# Tuning a helical minibinder against a Myxococcia protein, mutation by mutation

The target was a cyanophage baseplate Pam3 plug gp18 domain-containing protein from Myxococcia, possibly just one domain of it: MIFTVPCTPDGASRWTQTSALDGVNFVLTFDWNQRMGRWMLSLADSRGGAIRSGMILNVDVPLLRGVVDSRRPRGELVVMDASGAGDLDPGFSDLGSRFLLLYLDAAELGR

The starting design was a 73-residue minibinder: GFIAFLRRFAESDAEIVRRHGSILLREAEELAARGRLSDEERLAAARRIAESYPDDQDRRMLERLLRYWEIFQ

Modelled complex:
Amino acid sequence: MIFTVPCTPDGASRWTQTSALDGVNFVLTFDWNQRMGRWMLSLADSRGGAIRSGMILNVDVPLLRGVVDSRRPRGELVVMDASGAGDLDPGFSDLGSRFLLLYLDAAELGR
Amino acid sequence: GFIAFLRRFAESDAEIVRRHGSILLREAEELAARGRLSDEERLAAARRIAESYPDDQDRRMLERLLRYWEIFQ
């Protein structure tokens, strides 16, 4: 199944949330890098142990490809441009609206 | 395979993803019922359907979902 990871920054340039991915809780930290003009995502286990930090949120990139940590979510995270245009990456104000963070669950990935 | 991948989009909680995934899934299942096609042949047929879709936003979303099959291989 593919589901939306809620992103509700409420004007904040940095926030942390807990999200269940394939039934397991993970700690996600979103951080706006003003110099780059990009959102960054850091992923940690439920105890706060870092799995991968500073992943740049570009559209259509499988964010967990290459993460070899056994604690990682079994599925995949990707940002989709729900407008269909695909010409921009998420800006400060439109992560969670035009740009959706999606989780593709582990079932049937790469089968 | 390809049909199982499309079903994941058709089951999404995001309405726009679900709607466009259902279009592709329905077409792919119809083709599978008519003959034995490889996943490559199904993708090619689905791509032709997407390219001919009249609404521009629908067409872009359909093409984007098909690109995801290639990305998540």

The site ran from the target's N-terminal strand (I2, F3, T4) and nearby helical E108, across strand residues V78, M80 and L104, to loops carrying D60, P62, R65 and A82 through G84. The binder's first helix and the following loop met the N-terminal strand, while its fourth helix lay over V78, M80 and the loops. All structures here were modeled, so every effect on binding is a prediction and none was measured.

## 1. R8M and Q57Y

In the binder's first helix, R8 packed against the target's I2 and E108 and hydrogen-bonded to the E108 backbone. Q57, in the fourth helix, only grazed the target's S83. Replacing them with methionine and tyrosine was predicted to improve binding, and this variant became the best design so far.

M8 gave up the hydrogen bond but added the target's M1 and L104 to its packing partners. Y57 rested on S83 and hydrogen-bonded to the A82 backbone. A flexible, nonpolar methionine plausibly suited its greasy neighbors, though either mutation could have supplied the gain.

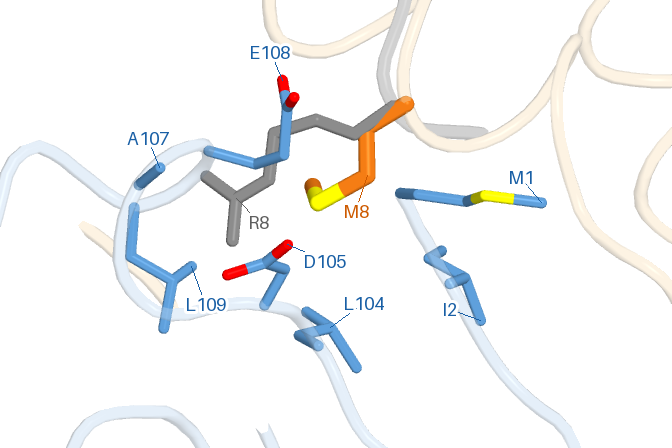
R8M is shown near the target's M1, I2, L104 and E108, with the old side chain gray, the new one orange and target residues blue. These views use one predicted model apiece and draw its polar contacts as dashes; some don't hold up in repeat predictions, and the text doesn't count them.

## 2. D13E and Y57A

The binder's loop residue D13 paired its backbone with the target's I2, packed on F3 and T4, and hydrogen-bonded to both the backbone and side chain of T4. Y57 held the target's A82 and S83. With glutamate at 13 and alanine at 57, the variant was inferior by the score and was set aside.

E13 merely brushed F3, and A57 made no lasting contact. The binder's S12 also lost its hydrogen bond to I2, and M61 left the target's G84. Glutamate's extra carbon may have spoiled a short-range hydrogen-bond network, but two separate patches were disrupted at once.

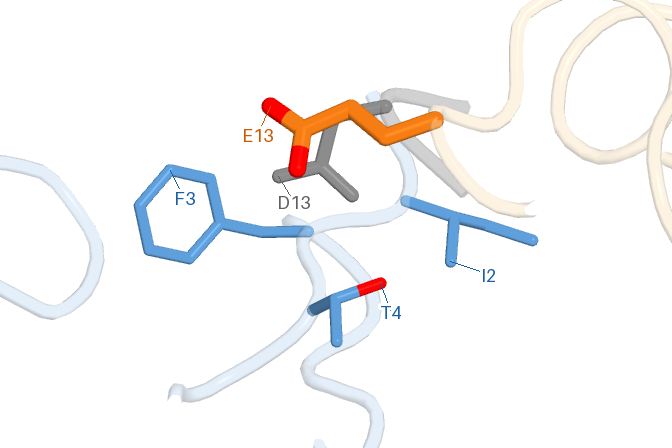
D13E is shown beside the target's I2, F3 and T4.

## 3. R64L

R64, in the binder's fourth helix, formed a salt bridge with the target's D60 and a hydrogen bond to the G84 backbone. Leucine here proved superior by the score and was carried forward.

L64 packed on the target's M80 instead. The binder's R60 took over hydrogen bonding to G84, while M61 lost contact with that glycine. An exposed salt bridge often contributes little because water competes for both charges, so covering a nonpolar methionine was probably the better use of this position.

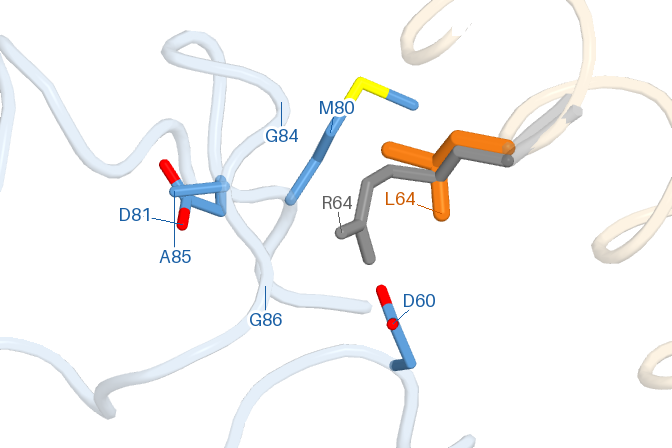
R64L is shown with the target's D60, M80 and G84.

## 4. F5Y

F5, in the binder's first helix, had no consistent contact with the target. Adding a hydroxyl to make tyrosine was predicted to impair binding, so phenylalanine stayed.

Y5 found no partner either, and the binder's M61 lost its packing on the target's A82. The contacts did not explain how this mutation caused that distant change.

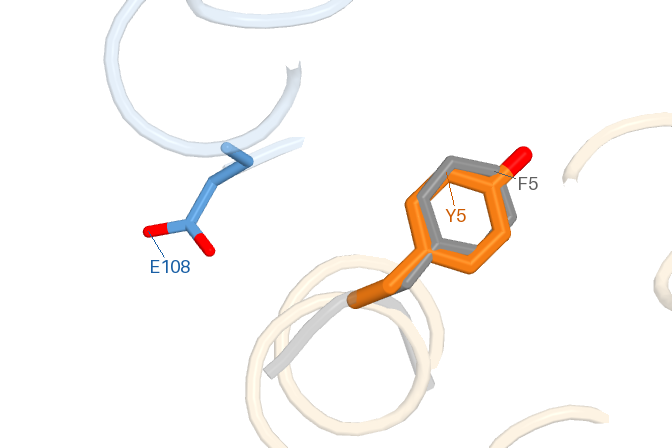
F5Y is shown with the target's E108.

## 5. E27D

E27 sat in the binder's second helix, away from the target. Shortening it to aspartate left the score about the same, and the mutation was not kept.

D27 was equally out of reach. A change that preserved charge outside the interface presumably had little to disturb.

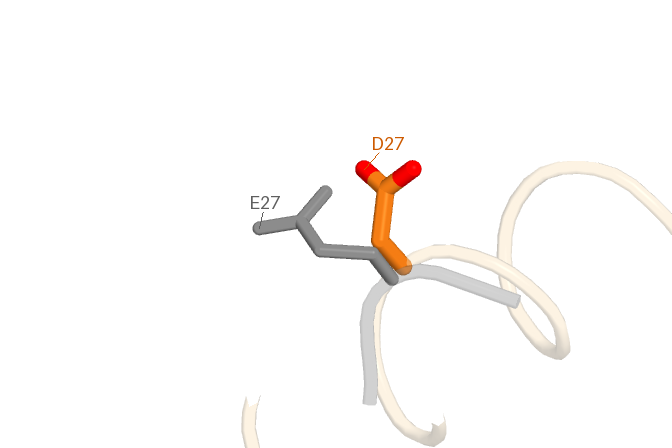
E27D is shown with no target residue close enough to draw.

## 6. A4G and M8R

In the binder's first helix, A4 lightly touched the target's E108, while M8 packed on M1, I2, L104 and E108. Glycine at 4, together with a return to arginine at 8, was far inferior by the score. Both were dropped.

G4 made no stable contact, R8 kept only I2, and the binder's D13 stopped packing on T4. Putting a charge into the nonpolar cluster was the likelier cause, although this pair could not exclude a cost from glycine.

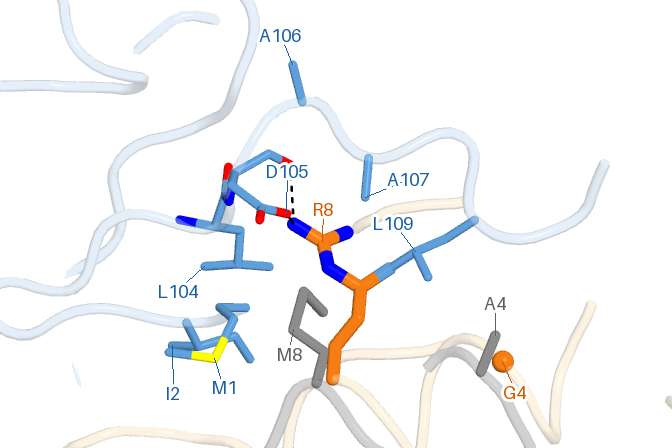
M8R and A4G are shown near the target's M1, I2, L104 and L109.

## 7. Y57L and L64V

The binder's Y57 hydrogen-bonded to the target's A82 backbone and packed on S83, and L64 lay against M80. Changing them to leucine and valine was predicted to impair binding, leaving the best design so far unchanged.

L57 still touched S83 but had no polar group to offer A82. V64 still reached M80, and the binder's S12 lost its hydrogen bond to I2. The missing bond at 57 may have mattered, as may valine's shorter reach and lower helix propensity.

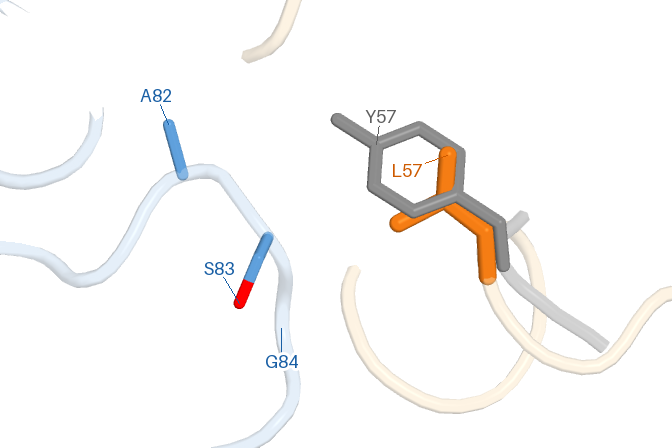
Y57L is shown beside the target's A82, S83 and G84.

## 8. A4H and I71K

The binder's A4 skimmed the target's E108. I71, near the end of the fourth helix, packed on the target's P62 and used its backbone to hydrogen-bond with R65. Histidine at 4 and lysine at 71 were predicted to impair binding greatly, and neither was retained.

H4 packed on E108 and hydrogen-bonded to it. K71 kept the backbone bond but traded P62 for D60. Losing nonpolar cover over the proline, and bringing a positive charge near the target's R65, could have outweighed the new bond. Histidine might also have been costly in itself.

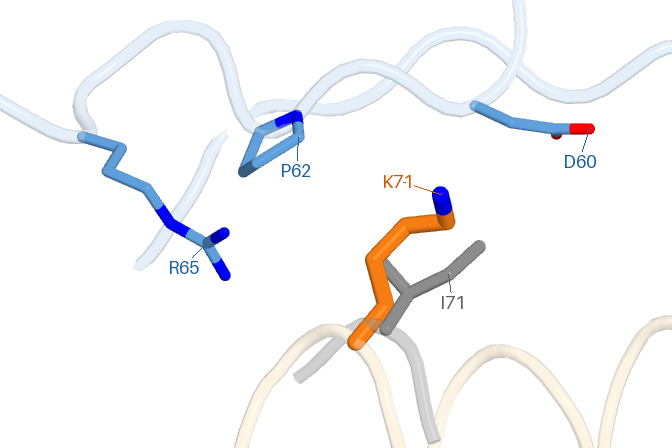
I71K is shown with the target's D60, P62 and R65.

## 9. M8V

The binder's M8 spanned the target's M1, I2, L104 and E108. Valine in its place was inferior by the score, so methionine remained.

V8 kept the other partners but lost L104. This single mutation suggested that being hydrophobic was not enough here: the side chain apparently needed length as well.

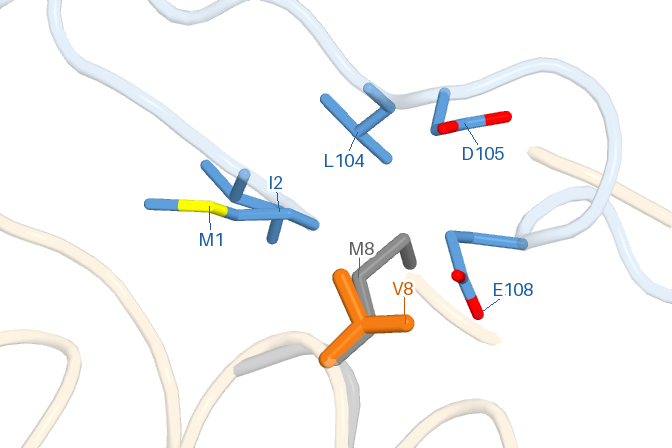
M8V is shown among the target's M1, I2, L104 and E108.

## 10. A4L and F9I

The binder's A4 had only a glancing contact with the target's E108, and F9, also in the first helix, packed on I2. The variant with leucine at 4 and isoleucine at 9 came out far inferior by the score and was discarded.

L4 and I9 touched the same partners as before. The binder's F5 and M8 even gained the target's L109, and M61 gained M80. These contacts did not account for the decline, a reminder that more contacts need not mean a better design.

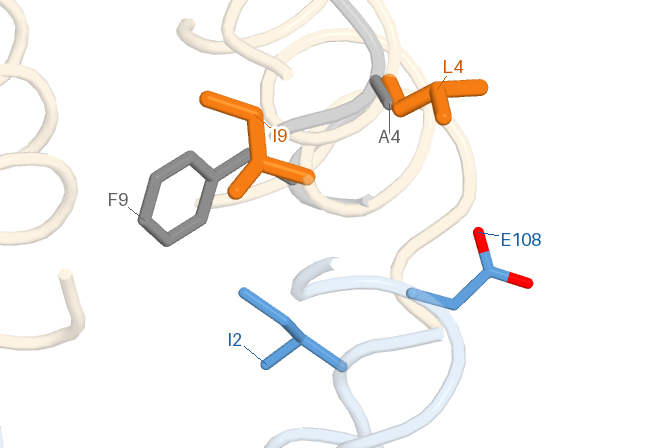
F9I and A4L are shown with the target's I2 and E108.

## 11. Y68Q

Y68, in the binder's fourth helix, packed on the target's D60, V78 and M80 and hydrogen-bonded to D60 and the V79 backbone. Glutamine was predicted to impair binding severely, and tyrosine was kept.

The variant could not be placed reliably on the target, so there were no new contacts to interpret. Tyrosine probably served as an anchor by combining a broad ring with a well-placed hydroxyl. Glutamine can hydrogen-bond but offers neither that surface nor that reach.

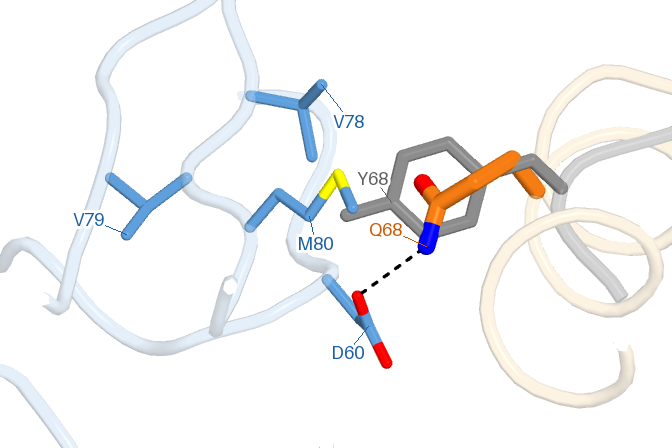
Y68Q is shown with the target's D60, V78, V79 and M80.

## 12. I16V and Y57H

I16, in the binder's second helix, just reached the target's A82, while Y57 bonded to the A82 backbone and packed on S83. Valine at 16 with histidine at 57 was superior by the score, giving a new best design so far.

V16 lightly touched both A82 and the target's L100. H57 preserved the tyrosine's interactions, though the binder's R60 lost its hydrogen bond to G84. A smaller ring able to donate a hydrogen bond may have fitted this loop well, but the contacts did not reveal which mutation helped.

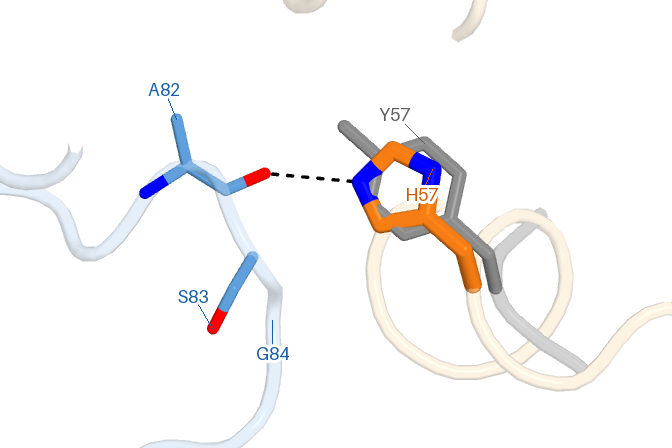
Y57H is shown beside the target's A82, S83 and G84.

## 13. R19Y and R48E

R19 and R48, in the binder's second and third helices, both lacked regular target contacts. Changing them to tyrosine and glutamate was predicted to leave binding essentially unchanged, and they were not adopted.

Neither new residue engaged the target. Even a charge reversal seemed tolerable outside the interface.

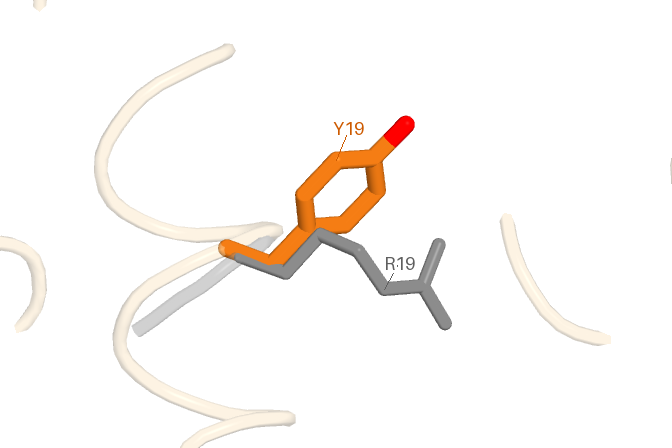
R19Y is shown with no target residue near enough to appear.

## 14. R60K and M61F

In the binder's fourth helix, R60 packed on the target's G84 and M61 on A82. Lysine and phenylalanine at these positions made the variant far inferior by the score, so it went no further.

K60 hardly touched G84, while F61 contacted both A82 and M80. The binder's H57 switched its hydrogen bond from the A82 backbone to that of S83, and L65 lost M80. The rigid ring may have crowded its neighbors, though lysine's looser contact could also have contributed.

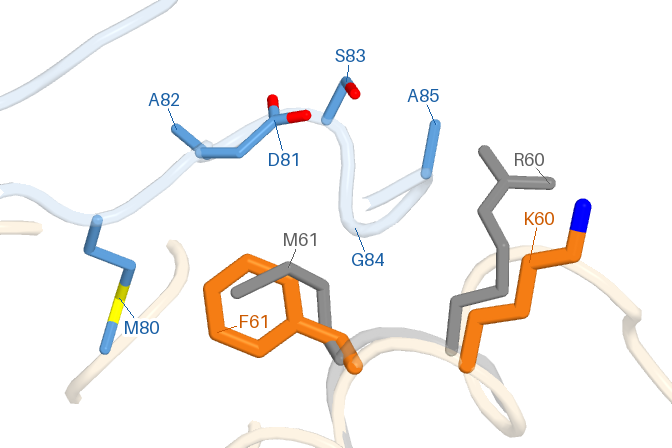
M61F and R60K are shown with the target's M80, A82, S83 and G84.

## 15. M8I and F9Y

The binder's M8 lay against the target's M1, I2, L104 and E108, with F9 also on I2. Isoleucine at 8 and tyrosine at 9 were predicted to impair binding and were not carried forward.

Y9 kept I2, but I8 missed L104, just as valine had. The binder's L65 also lost M80. The repeat supported a need for reach at position 8, without clearing the tyrosine.

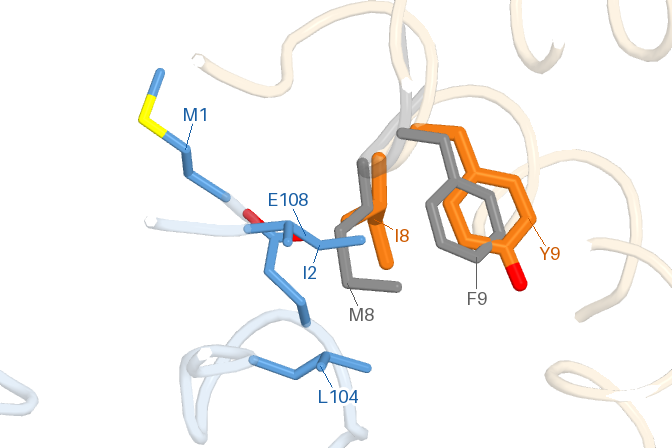
M8I and F9Y are shown near the target's M1, I2, L104 and E108.

## 16. A4G and L65I

The binder's A4 brushed the target's E108, and L65, in the fourth helix, packed on M80. Glycine at 4 with isoleucine at 65 was predicted to improve binding, and both were kept.

G4 still grazed E108, while I65 had no persistent target contact. The binder's M8 gained a backbone-to-backbone hydrogen bond with I2, perhaps through a small shift of the first helix. Neither mutation could be credited alone, but glycine's presence here pointed to M8R as the main problem in variant 6.

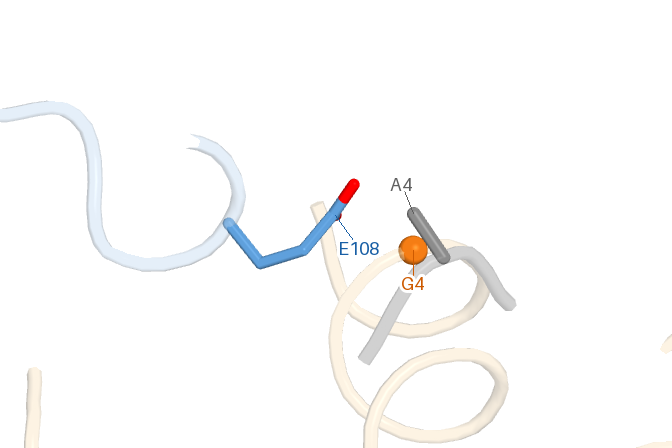
A4G is shown with the target's E108.

## The resulting design and what the target wants

The best design overall came from variant 16: GFIGFLRMFAESDAEVVRRHGSILLREAEELAARGRLSDEERLAAARRIAESYPDDHDRRMLELILRYWEIFQ

It carried A4G, R8M, I16V, Q57H, R64L and L65I. It was far superior to the starting design by the score, and its interface was predicted with confidence.

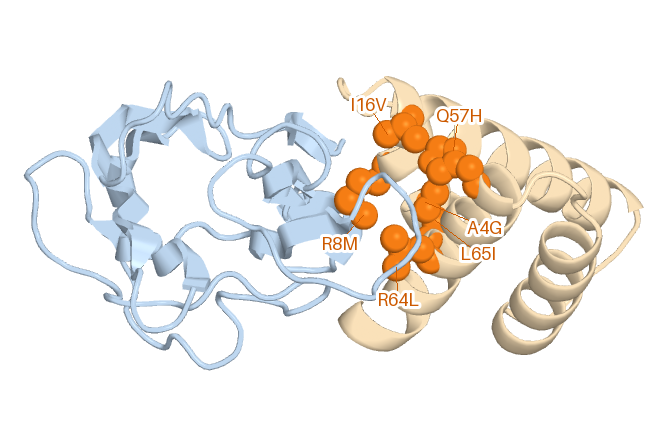
The final complex is shown with the target pale blue, the binder pale orange and side chains that differ from the start as orange spheres.

At the target's N-terminal strand, the predictions favor a long, nonpolar methionine at binder position 8, reaching from M1 and I2 to L104. Beside it they favor retaining F9, S12 and the short D13, with their packing and hydrogen bonds along I2 through T4.

On the fourth helix, they favor tyrosine at 68 over the target's D60, V78 and M80, leucine at 64 against M80, and nonpolar I71 on P62. The binder's F72 covered P62, V78 and L104, and R67 formed a salt bridge with D60, though neither was varied. At the target's A82 loop, the better designs had a hydrogen-bonding ring at 57 and kept R60 and M61.

The predictions argue most directly against valine at 8, tyrosine at 5 and glutamine at 68. Paired mutations also cautioned against arginine or isoleucine at 8, bulk at 4, replacing F9, lengthening D13, an aromatic ring at 61 and lysine at 71. The changes tried at 19, 27 and 48, away from the target, offered no predicted benefit.